# A nanobody against an Hpt domain

The target was an Hpt domain-containing protein from Flammeovirga. Its site was largely helical, combining hydrophobic and small polar side chains with several charged ones.

Target sequence: MDTLFFKTYSSIPLLKQNVWLKFKTFAREDQLKLLIETFGNDVHDLVDATRQGIAQNSKMKVKRSLHTLKGMAATVGASRLQFIAQKAESLDPQLIRKNHLIEEIEKCGNASVKEMNNS

Starting nanobody: QVQLQESGGGLVQPGGSLRLSCAASGSDDEIVLAGWYRQAPGKQREPVAISLLFYPDIYAEPVKGRFTISRDNAQNKVYLQMNSLKPEDTAVYYCWLLVEGEDEDSWGQGTQVTVSS

Backbone model:
Amino acid sequence: MDTLFFKTYSSIPLLKQNVWLKFKTFAREDQLKLLIETFGNDVHDLVDATRQGIAQNSKMKVKRSLHTLKGMAATVGASRLQFIAQKAESLDPQLIRKNHLIEEIEKCGNASVKEMNNS
Amino acid sequence: QVQLQESGGGLVQPGGSLRLSCAASGSDDEIVLAGWYRQAPGKQREPVAISLLFYPDIYAEPVKGRFTISRDNAQNKVYLQMNSLKPEDTAVYYCWLLVEGEDEDSWGQGTQVTVSS
């Protein structure tokens, strides 16, 4: 991963505000809390599935879990997480491990959930 | 750009049902979010329902339990099943959606729903 990738990644907002604002408009506070909690749990589960795929050197498992993470992130407007999941999805598991991308994905997911709770 | 065509509106008695449809064309990209808003005469446009792919759909309180949003991504269609209709549901109903890779949502022209004795 080159310097341009990480510069671009860092410039993407954690949350796409036009998407997140729609949820805040539609949802009651209890529904929004449940959505945030469910999303956080799903990110955790998909990160774990990706780690297992990397440990098994399984391109198929890694691609499947990261593709799902990308779709989930897009749905809730977690645009930075969506971006890194999409880039990692196309990589060989060895490159994901070498560049510590799963750790970065986990940090980004946690930051996205924190931003959702503070927005 | 994505073009939206709503249909299924009309006149119905209180307690009746209607099913609204929204057909999307002009893009092959996946629908990320889809929903319905409504606007009654003299009032501001208000949310009705939003469809999520991975999470439970969200409904505005006045319609919860009576309306069901659904979608058919293979046909690029979004639906709103409206049951137990009341006179206060009278409004123009607008479909909207956001496709992957776009920053702005797209809106339809609206379909009139009138609930009247």

Every structure and outcome here reflects a computed view of the interface, and none was measured at the bench. Residues are numbered sequentially along each chain, without an antibody numbering scheme, and all substitutions were in the binder.

## Round 1: isoleucine 50 to threonine

Isoleucine 50 to threonine was evaluated, and the result was predicted to bind more loosely than the starting design. In CDR2, Ile50 had rested against target Phe26, whereas the variant could not be placed reliably. The smaller, more polar threonine probably covered that ring poorly.

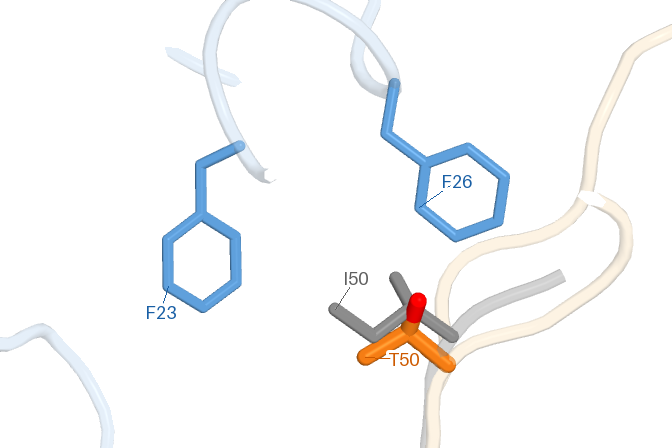
Isoleucine 50 (gray) to threonine (orange), with target Phe23 and Phe26 (blue). Throughout, dashed lines are the polar contacts of just the one model drawn; only those that persist from model to model count as bonds in the text.

## Round 2: isoleucine 58 to leucine

The binder bearing isoleucine 58 to leucine performed like the running best in the predictions and was not kept. CDR2's Ile58 had touched target Phe23, Phe26 and Ala27. Leucine retained only Phe26, suggesting that the other contacts added little.

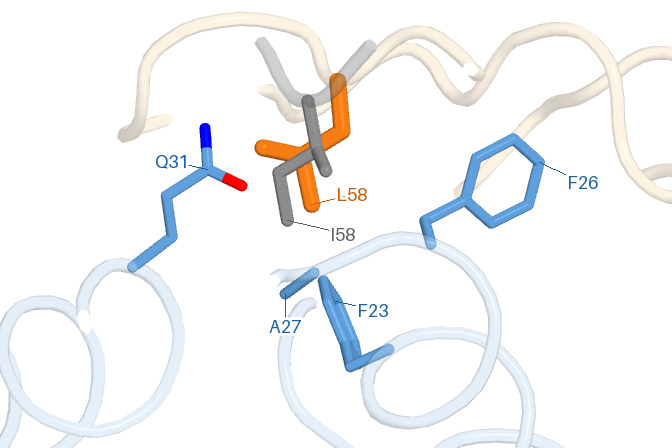
Isoleucine 58 to leucine, with target Phe23, Phe26, Ala27 and Gln31.

## Round 3: leucine 33 to glycine

Checked computationally, leucine 33 to glycine looked like a severe downgrade. Leu33, in CDR1, had lain against target Val19, and without it no dependable binding arrangement emerged. Glycine presumably left a gap and may have loosened the loop.

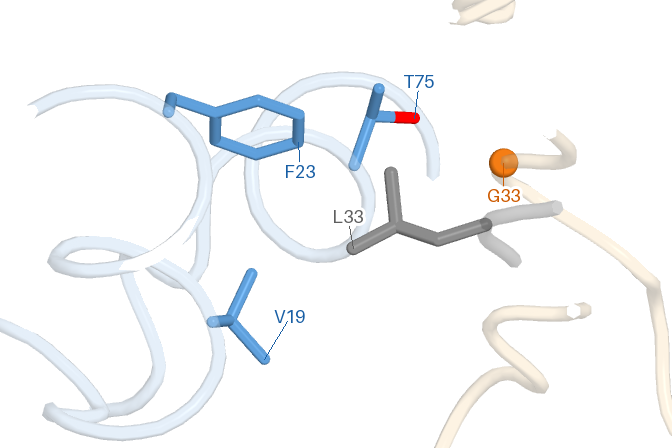
Leucine 33 to glycine, with target Val19, Phe23 and Thr75.

## Round 4: tyrosine 55 to lysine

Tyrosine 55 to lysine gave a far looser predicted binder than the running best. This CDR2 ring had sat among target Leu35, Thr38, Phe39 and Val76, hydrogen-bonding to Asp42. The variant's position was uncertain. Although lysine could in principle pair with that aspartate, burying its charge in a mostly nonpolar pocket was probably too costly.

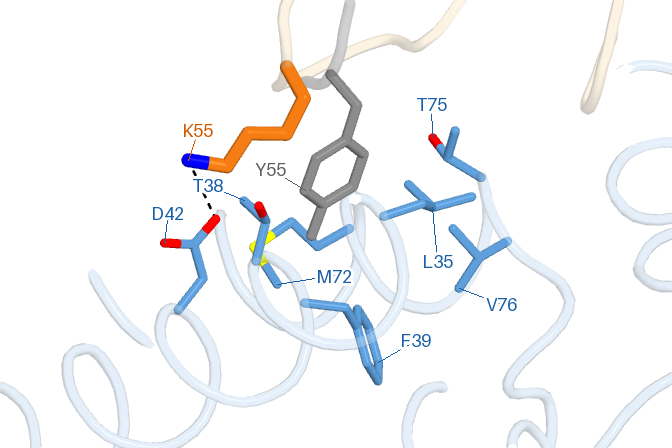
Tyrosine 55 to lysine, with target Leu35, Phe39 and Asp42.

## Round 5: substitutions at 33, 52, 100 and 102

The binder bearing leucine 33 to isoleucine, leucine 52 to aspartate, glutamate 100 to asparagine and glutamate 102 to arginine was predicted to underperform the running best. Previously, Leu33 had met target Val19, Leu52 target Phe23 and Thr75, and Glu102 target Lys16, while Glu100 had no steady partner. No convincing complex formed. A charge at the nonpolar contact of position 52 was a plausible cause, but was not tested alone.

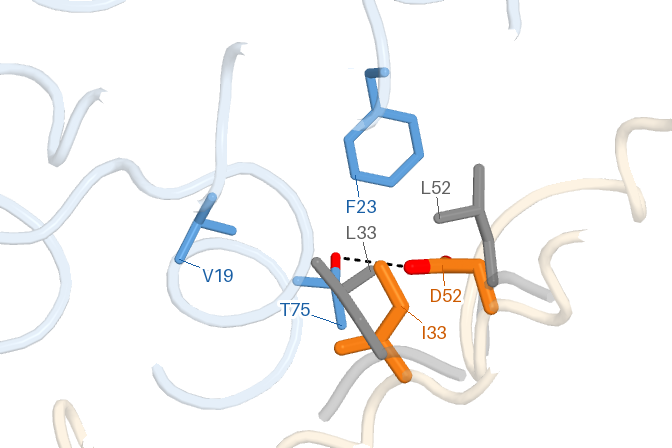
Leucine 52 to aspartate and leucine 33 to isoleucine, with target Val19, Phe23 and Thr75.

## Round 6: phenylalanine 54 to tyrosine

In the modelling, phenylalanine 54 to tyrosine looked like an upgrade, and it entered the running best. Both rings lay over target Gly71 and Met72, where glycine's lack of a side chain allows a close approach to the helix. Binder Ile58 lost contact with target Phe23 and no new hydrogen bond appeared, so the contacts left the gain unexplained.

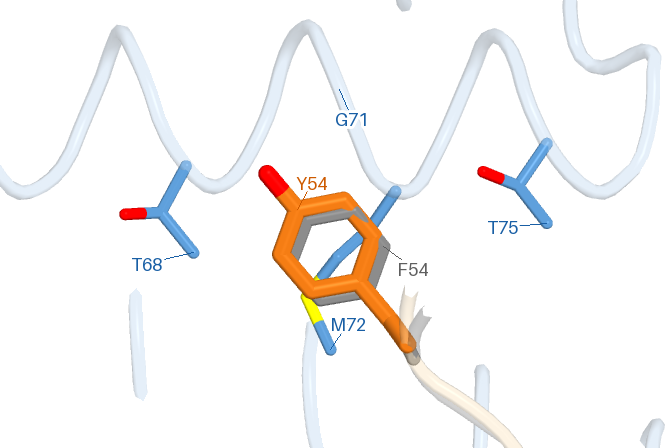
Phenylalanine 54 to tyrosine, with target Thr68, Gly71 and Met72.

## Round 7: glutamate 102 to aspartate

Glutamate 102 to aspartate left predicted binding as tight as before and was not adopted. Either CDR3 residue made a backbone hydrogen bond with target Lys16, an interaction apparently indifferent to side-chain length.

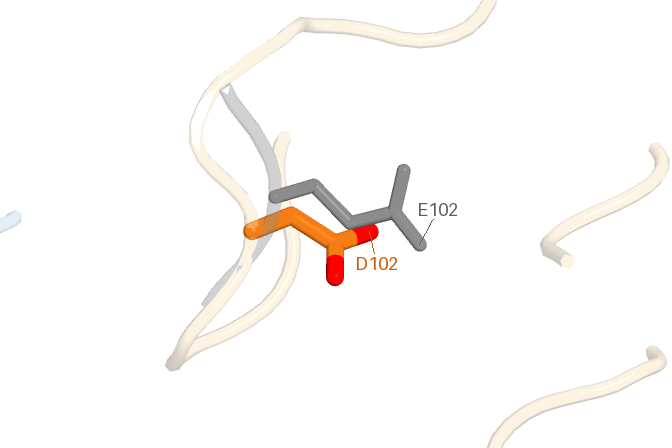
Glutamate 102 to aspartate, with no target residue near enough to draw.

## Round 8: substitutions at 54, 55, 57 and 98

The binder bearing tyrosine 54 to glycine, tyrosine 55 to tryptophan, aspartate 57 to proline and leucine 98 to arginine fell far below the running best in the predictions. Tyr54 had covered target Gly71 and Met72, and Tyr55 had filled its pocket, whereas Asp57 had no steady contact and Leu98 only grazed target Val19. The variant found no reliable placement, perhaps because both aromatic contacts were disturbed at once.

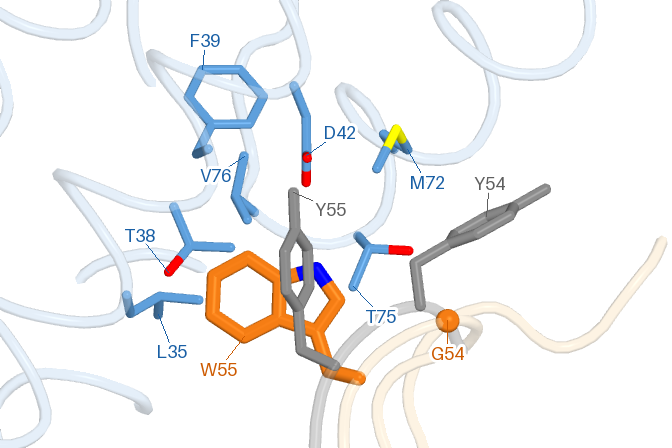
Tyrosine 55 to tryptophan and tyrosine 54 to glycine, overlaid on the earlier pose, with target Leu35, Phe39 and Met72.

## Round 9: leucine 33 to phenylalanine

When modelled, leucine 33 to phenylalanine looked like a downgrade. Leucine by now touched target Val19, Phe23 and Thr75, and the ring gave up Phe23. Contacts elsewhere also disappeared, including the hydrogen bond from binder Tyr55 to target Asp42, as though the extra bulk had shifted the interface.

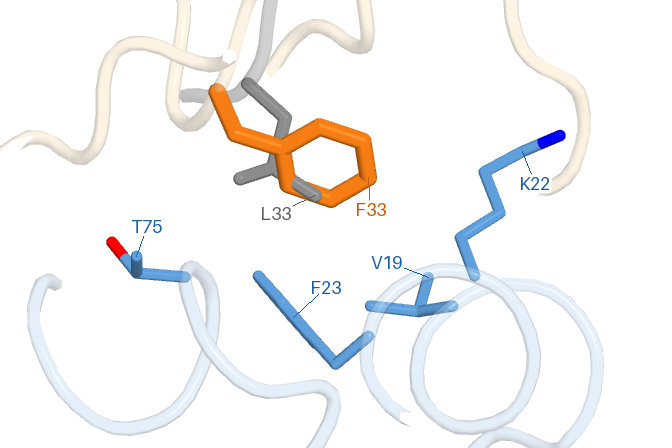
Leucine 33 to phenylalanine, with target Val19, Phe23 and Thr75.

## Round 10: aspartate 105 to tyrosine

Aspartate 105 to tyrosine produced a looser predicted binder than the running best. A CDR3 salt bridge to target Lys22 gave way to packing against target Asn18, Val19 and Lys22, while binder Leu33 lost target Val19 and Thr75. The broader contact apparently did not repay these losses.

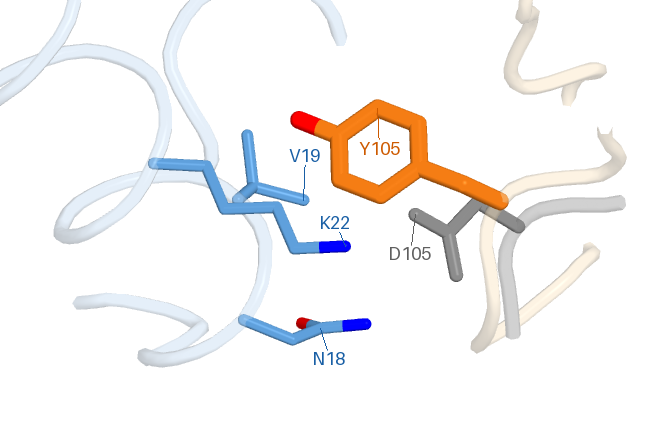
Aspartate 105 to tyrosine, with target Asn18, Val19 and Lys22.

## Round 11: valine 32 to leucine

The binder bearing valine 32 to leucine was computed to perform like the running best and was set aside. Valine had touched target Ala74 and Thr75, and leucine reached only Ala74, suggesting some latitude at this CDR1 position.

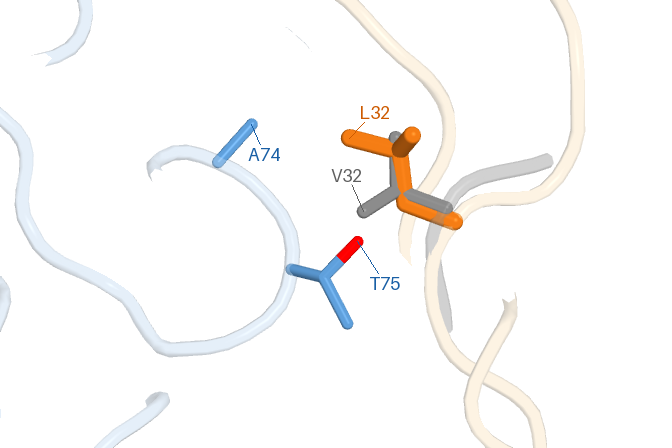
Valine 32 to leucine, with target Ala74 and Thr75.

## Round 12: leucine 52 to proline

Checked computationally, leucine 52 to proline looked like a large upgrade, and it was carried forward. Proline kept leucine's contact with target Phe23 but released Thr75, which gained a backbone hydrogen bond with binder Val32. Binder Leu33 lost target Val19 and Thr75, and the backbone bond to target Lys16 passed from binder Glu102 to Asp103. Proline restricts the backbone and may have held CDR2 in a better-fitting shape.

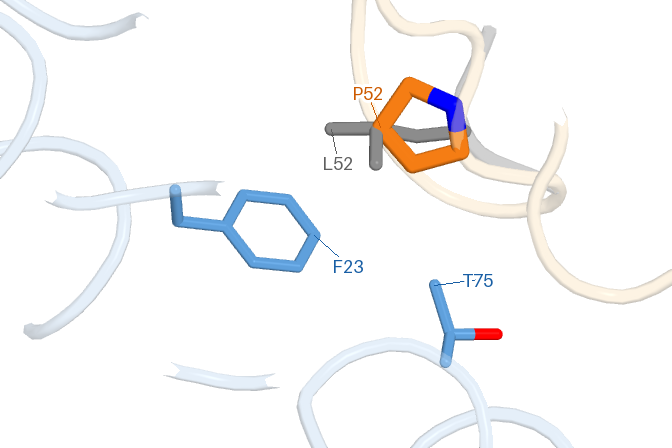
Leucine 52 to proline, with target Phe23 and Thr75.

## Round 13: leucine 33 to glutamate

Leucine 33 to glutamate made predicted binding far looser than that of the running best. Both residues touched target Phe23, and binder Asp103 exchanged its backbone bond to target Lys16 for a salt bridge. The likely penalty was an unpaired carboxylate beside a hydrophobic ring.

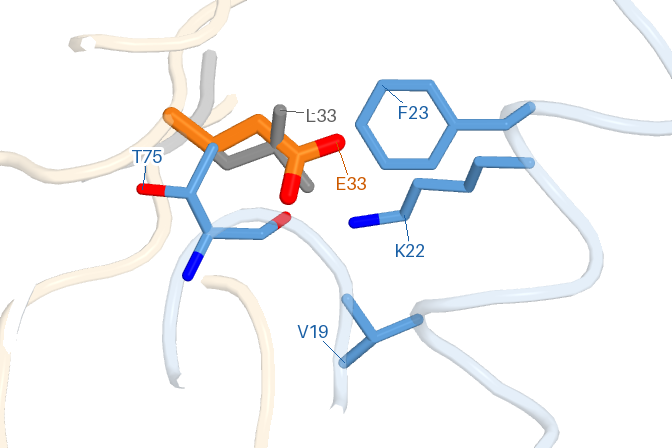
Leucine 33 to glutamate, with target Val19, Lys22 and Phe23.

## Round 14: glutamate 104 to glycine

The binder bearing glutamate 104 to glycine roughly matched the running best in the predictions and was not retained. Neither residue at this CDR3 position engaged the target consistently.

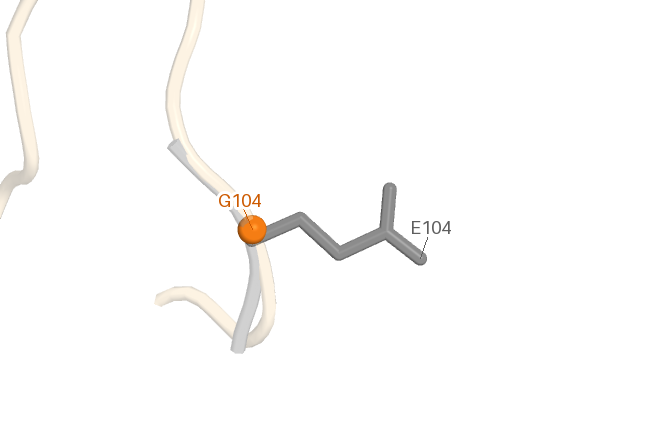
Glutamate 104 to glycine, with no target residue near enough to draw.

## Round 15: substitutions at 33, 55, 57 and 98

Modelled together, leucine 33 to glutamate, tyrosine 55 to phenylalanine, aspartate 57 to proline and leucine 98 to arginine looked like an upgrade, and all four were kept. Glu33 still touched target Phe23, but this time also formed a salt bridge with target Lys22. In CDR3, Arg98 preserved contact with target Val19 and hydrogen-bonded to the backbone of target Thr75, despite lying near the like charge of Lys22.

Phe55 surrendered the hydrogen bond to target Asp42 but added target Met72 and Thr75. Pro57 merely brushed target Gln31, while neighbouring Pro56 gained target Leu34. Binder Asp103 gained a salt bridge to target Lys16, and binder Glu100 lost one to target Lys70.

Since Glu33 alone had been damaging, its effect evidently depended on its companions. Arg98 may have balanced its charge, but no single substitution could be credited.

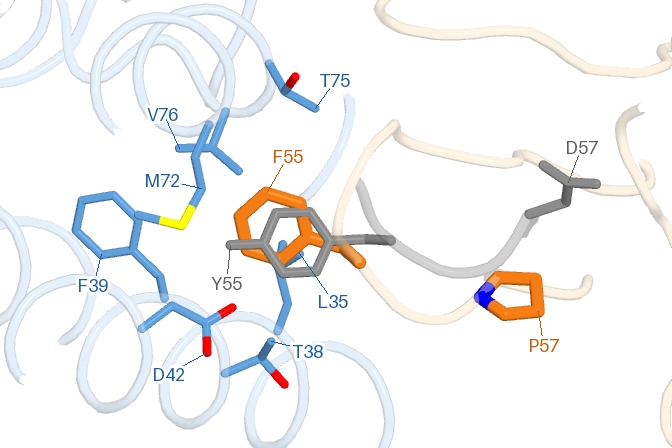
Tyrosine 55 to phenylalanine and aspartate 57 to proline, with target Leu35, Phe39, Asp42 and Met72.

## Round 16: proline 56 to serine

Proline 56 to serine gave a binder predicted to be about as tight as the running best, so proline stayed. It had rested on target Leu34 and Thr38, whereas serine only skimmed Leu34, implying that this packing was dispensable.

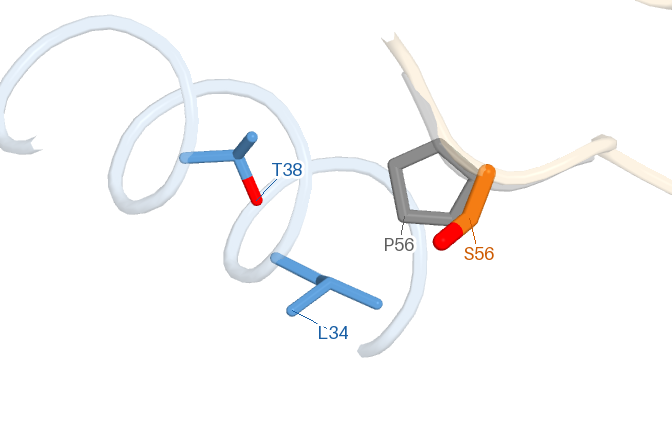
Proline 56 to serine, with target Leu34 and Thr38.

## Round 17: phenylalanine 55 to tryptophan

The binder bearing phenylalanine 55 to tryptophan was predicted to underperform the running best by a wide margin. Tryptophan kept the pocket contacts except target Thr38, and binder Pro56 lost target Leu34. New CDR3 contacts did not compensate. The larger ring probably fitted the pocket poorly.

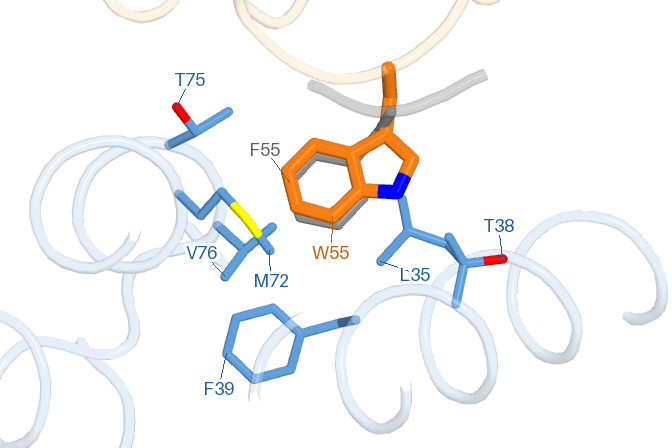
Phenylalanine 55 to tryptophan, with target Leu35, Thr38 and Phe39.

## Round 18: substitutions at 33, 55, 56 and 99

Checked computationally, glutamate 33 to leucine, phenylalanine 55 to tryptophan, proline 56 to serine and valine 99 to leucine looked like a large downgrade. Leu33 forfeited the salt bridge to target Lys22, Ser56 lost contact, and position 99 remained uninvolved. Binder Arg98 also lost its bond to target Thr75. Trp55 gained a hydrogen bond to target Asp42, yet its effect alone in the previous round made it a likely contributor to the decline.

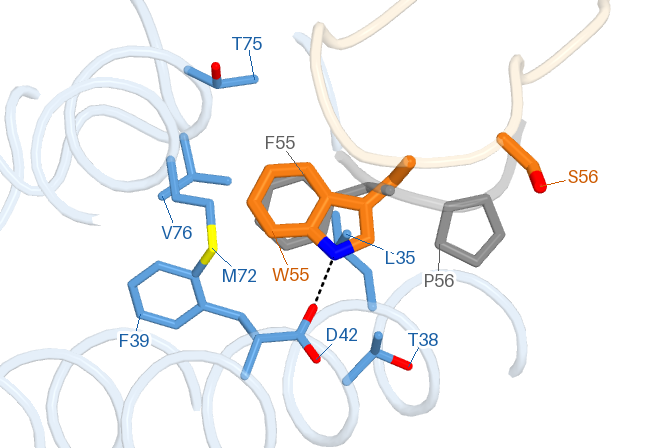
Phenylalanine 55 to tryptophan and proline 56 to serine, with target Leu35, Thr38 and Asp42.

## The resulting design

The best design came from round 15 and was predicted to bind far better than the start. It carried Glu33, Pro52, Tyr54, Phe55, Pro57 and Arg98.

Final sequence: QVQLQESGGGLVQPGGSLRLSCAASGSDDEIVEAGWYRQAPGKQREPVAISPLYFPPIYAEPVKGRFTISRDNAQNKVYLQMNSLKPEDTAVYYCWLRVEGEDEDSWGQGTQVTVSS

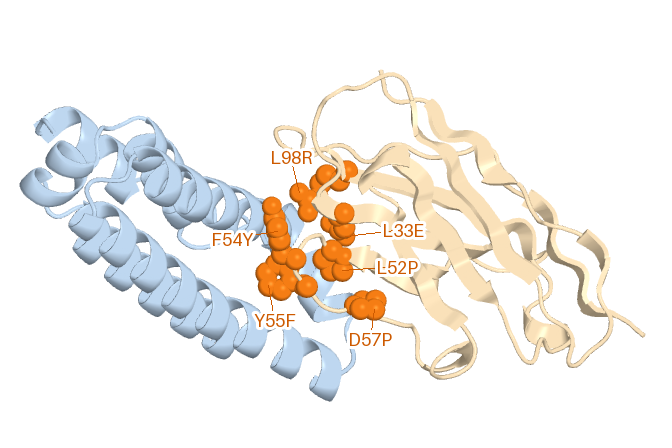
The final complex, with the target pale blue, the binder pale orange and the substituted side chains as orange spheres.

## What the target wants

The predictions favored an interface built around the binder's CDR2. Position 55 suited phenylalanine or tyrosine in the pocket lined by target Leu35, Phe39 and Val76. Tyrosine was preferred at 54 over target Gly71 and Met72, proline at 52 against target Phe23, and hydrophobic isoleucine at 50 against target Phe26.

Around this core, they favored aspartate at binder position 105, paired with target Lys22. Position 33 suited leucine, or glutamate when it too reached that lysine in the company of Phe55, Pro57 and Arg98. The single changes at binder positions 32, 56, 58, 102 and 104 mattered little. The predictions argued against lysine or tryptophan at 55, threonine at 50, tyrosine at 105, and glycine, phenylalanine or an unpaired acid at 33.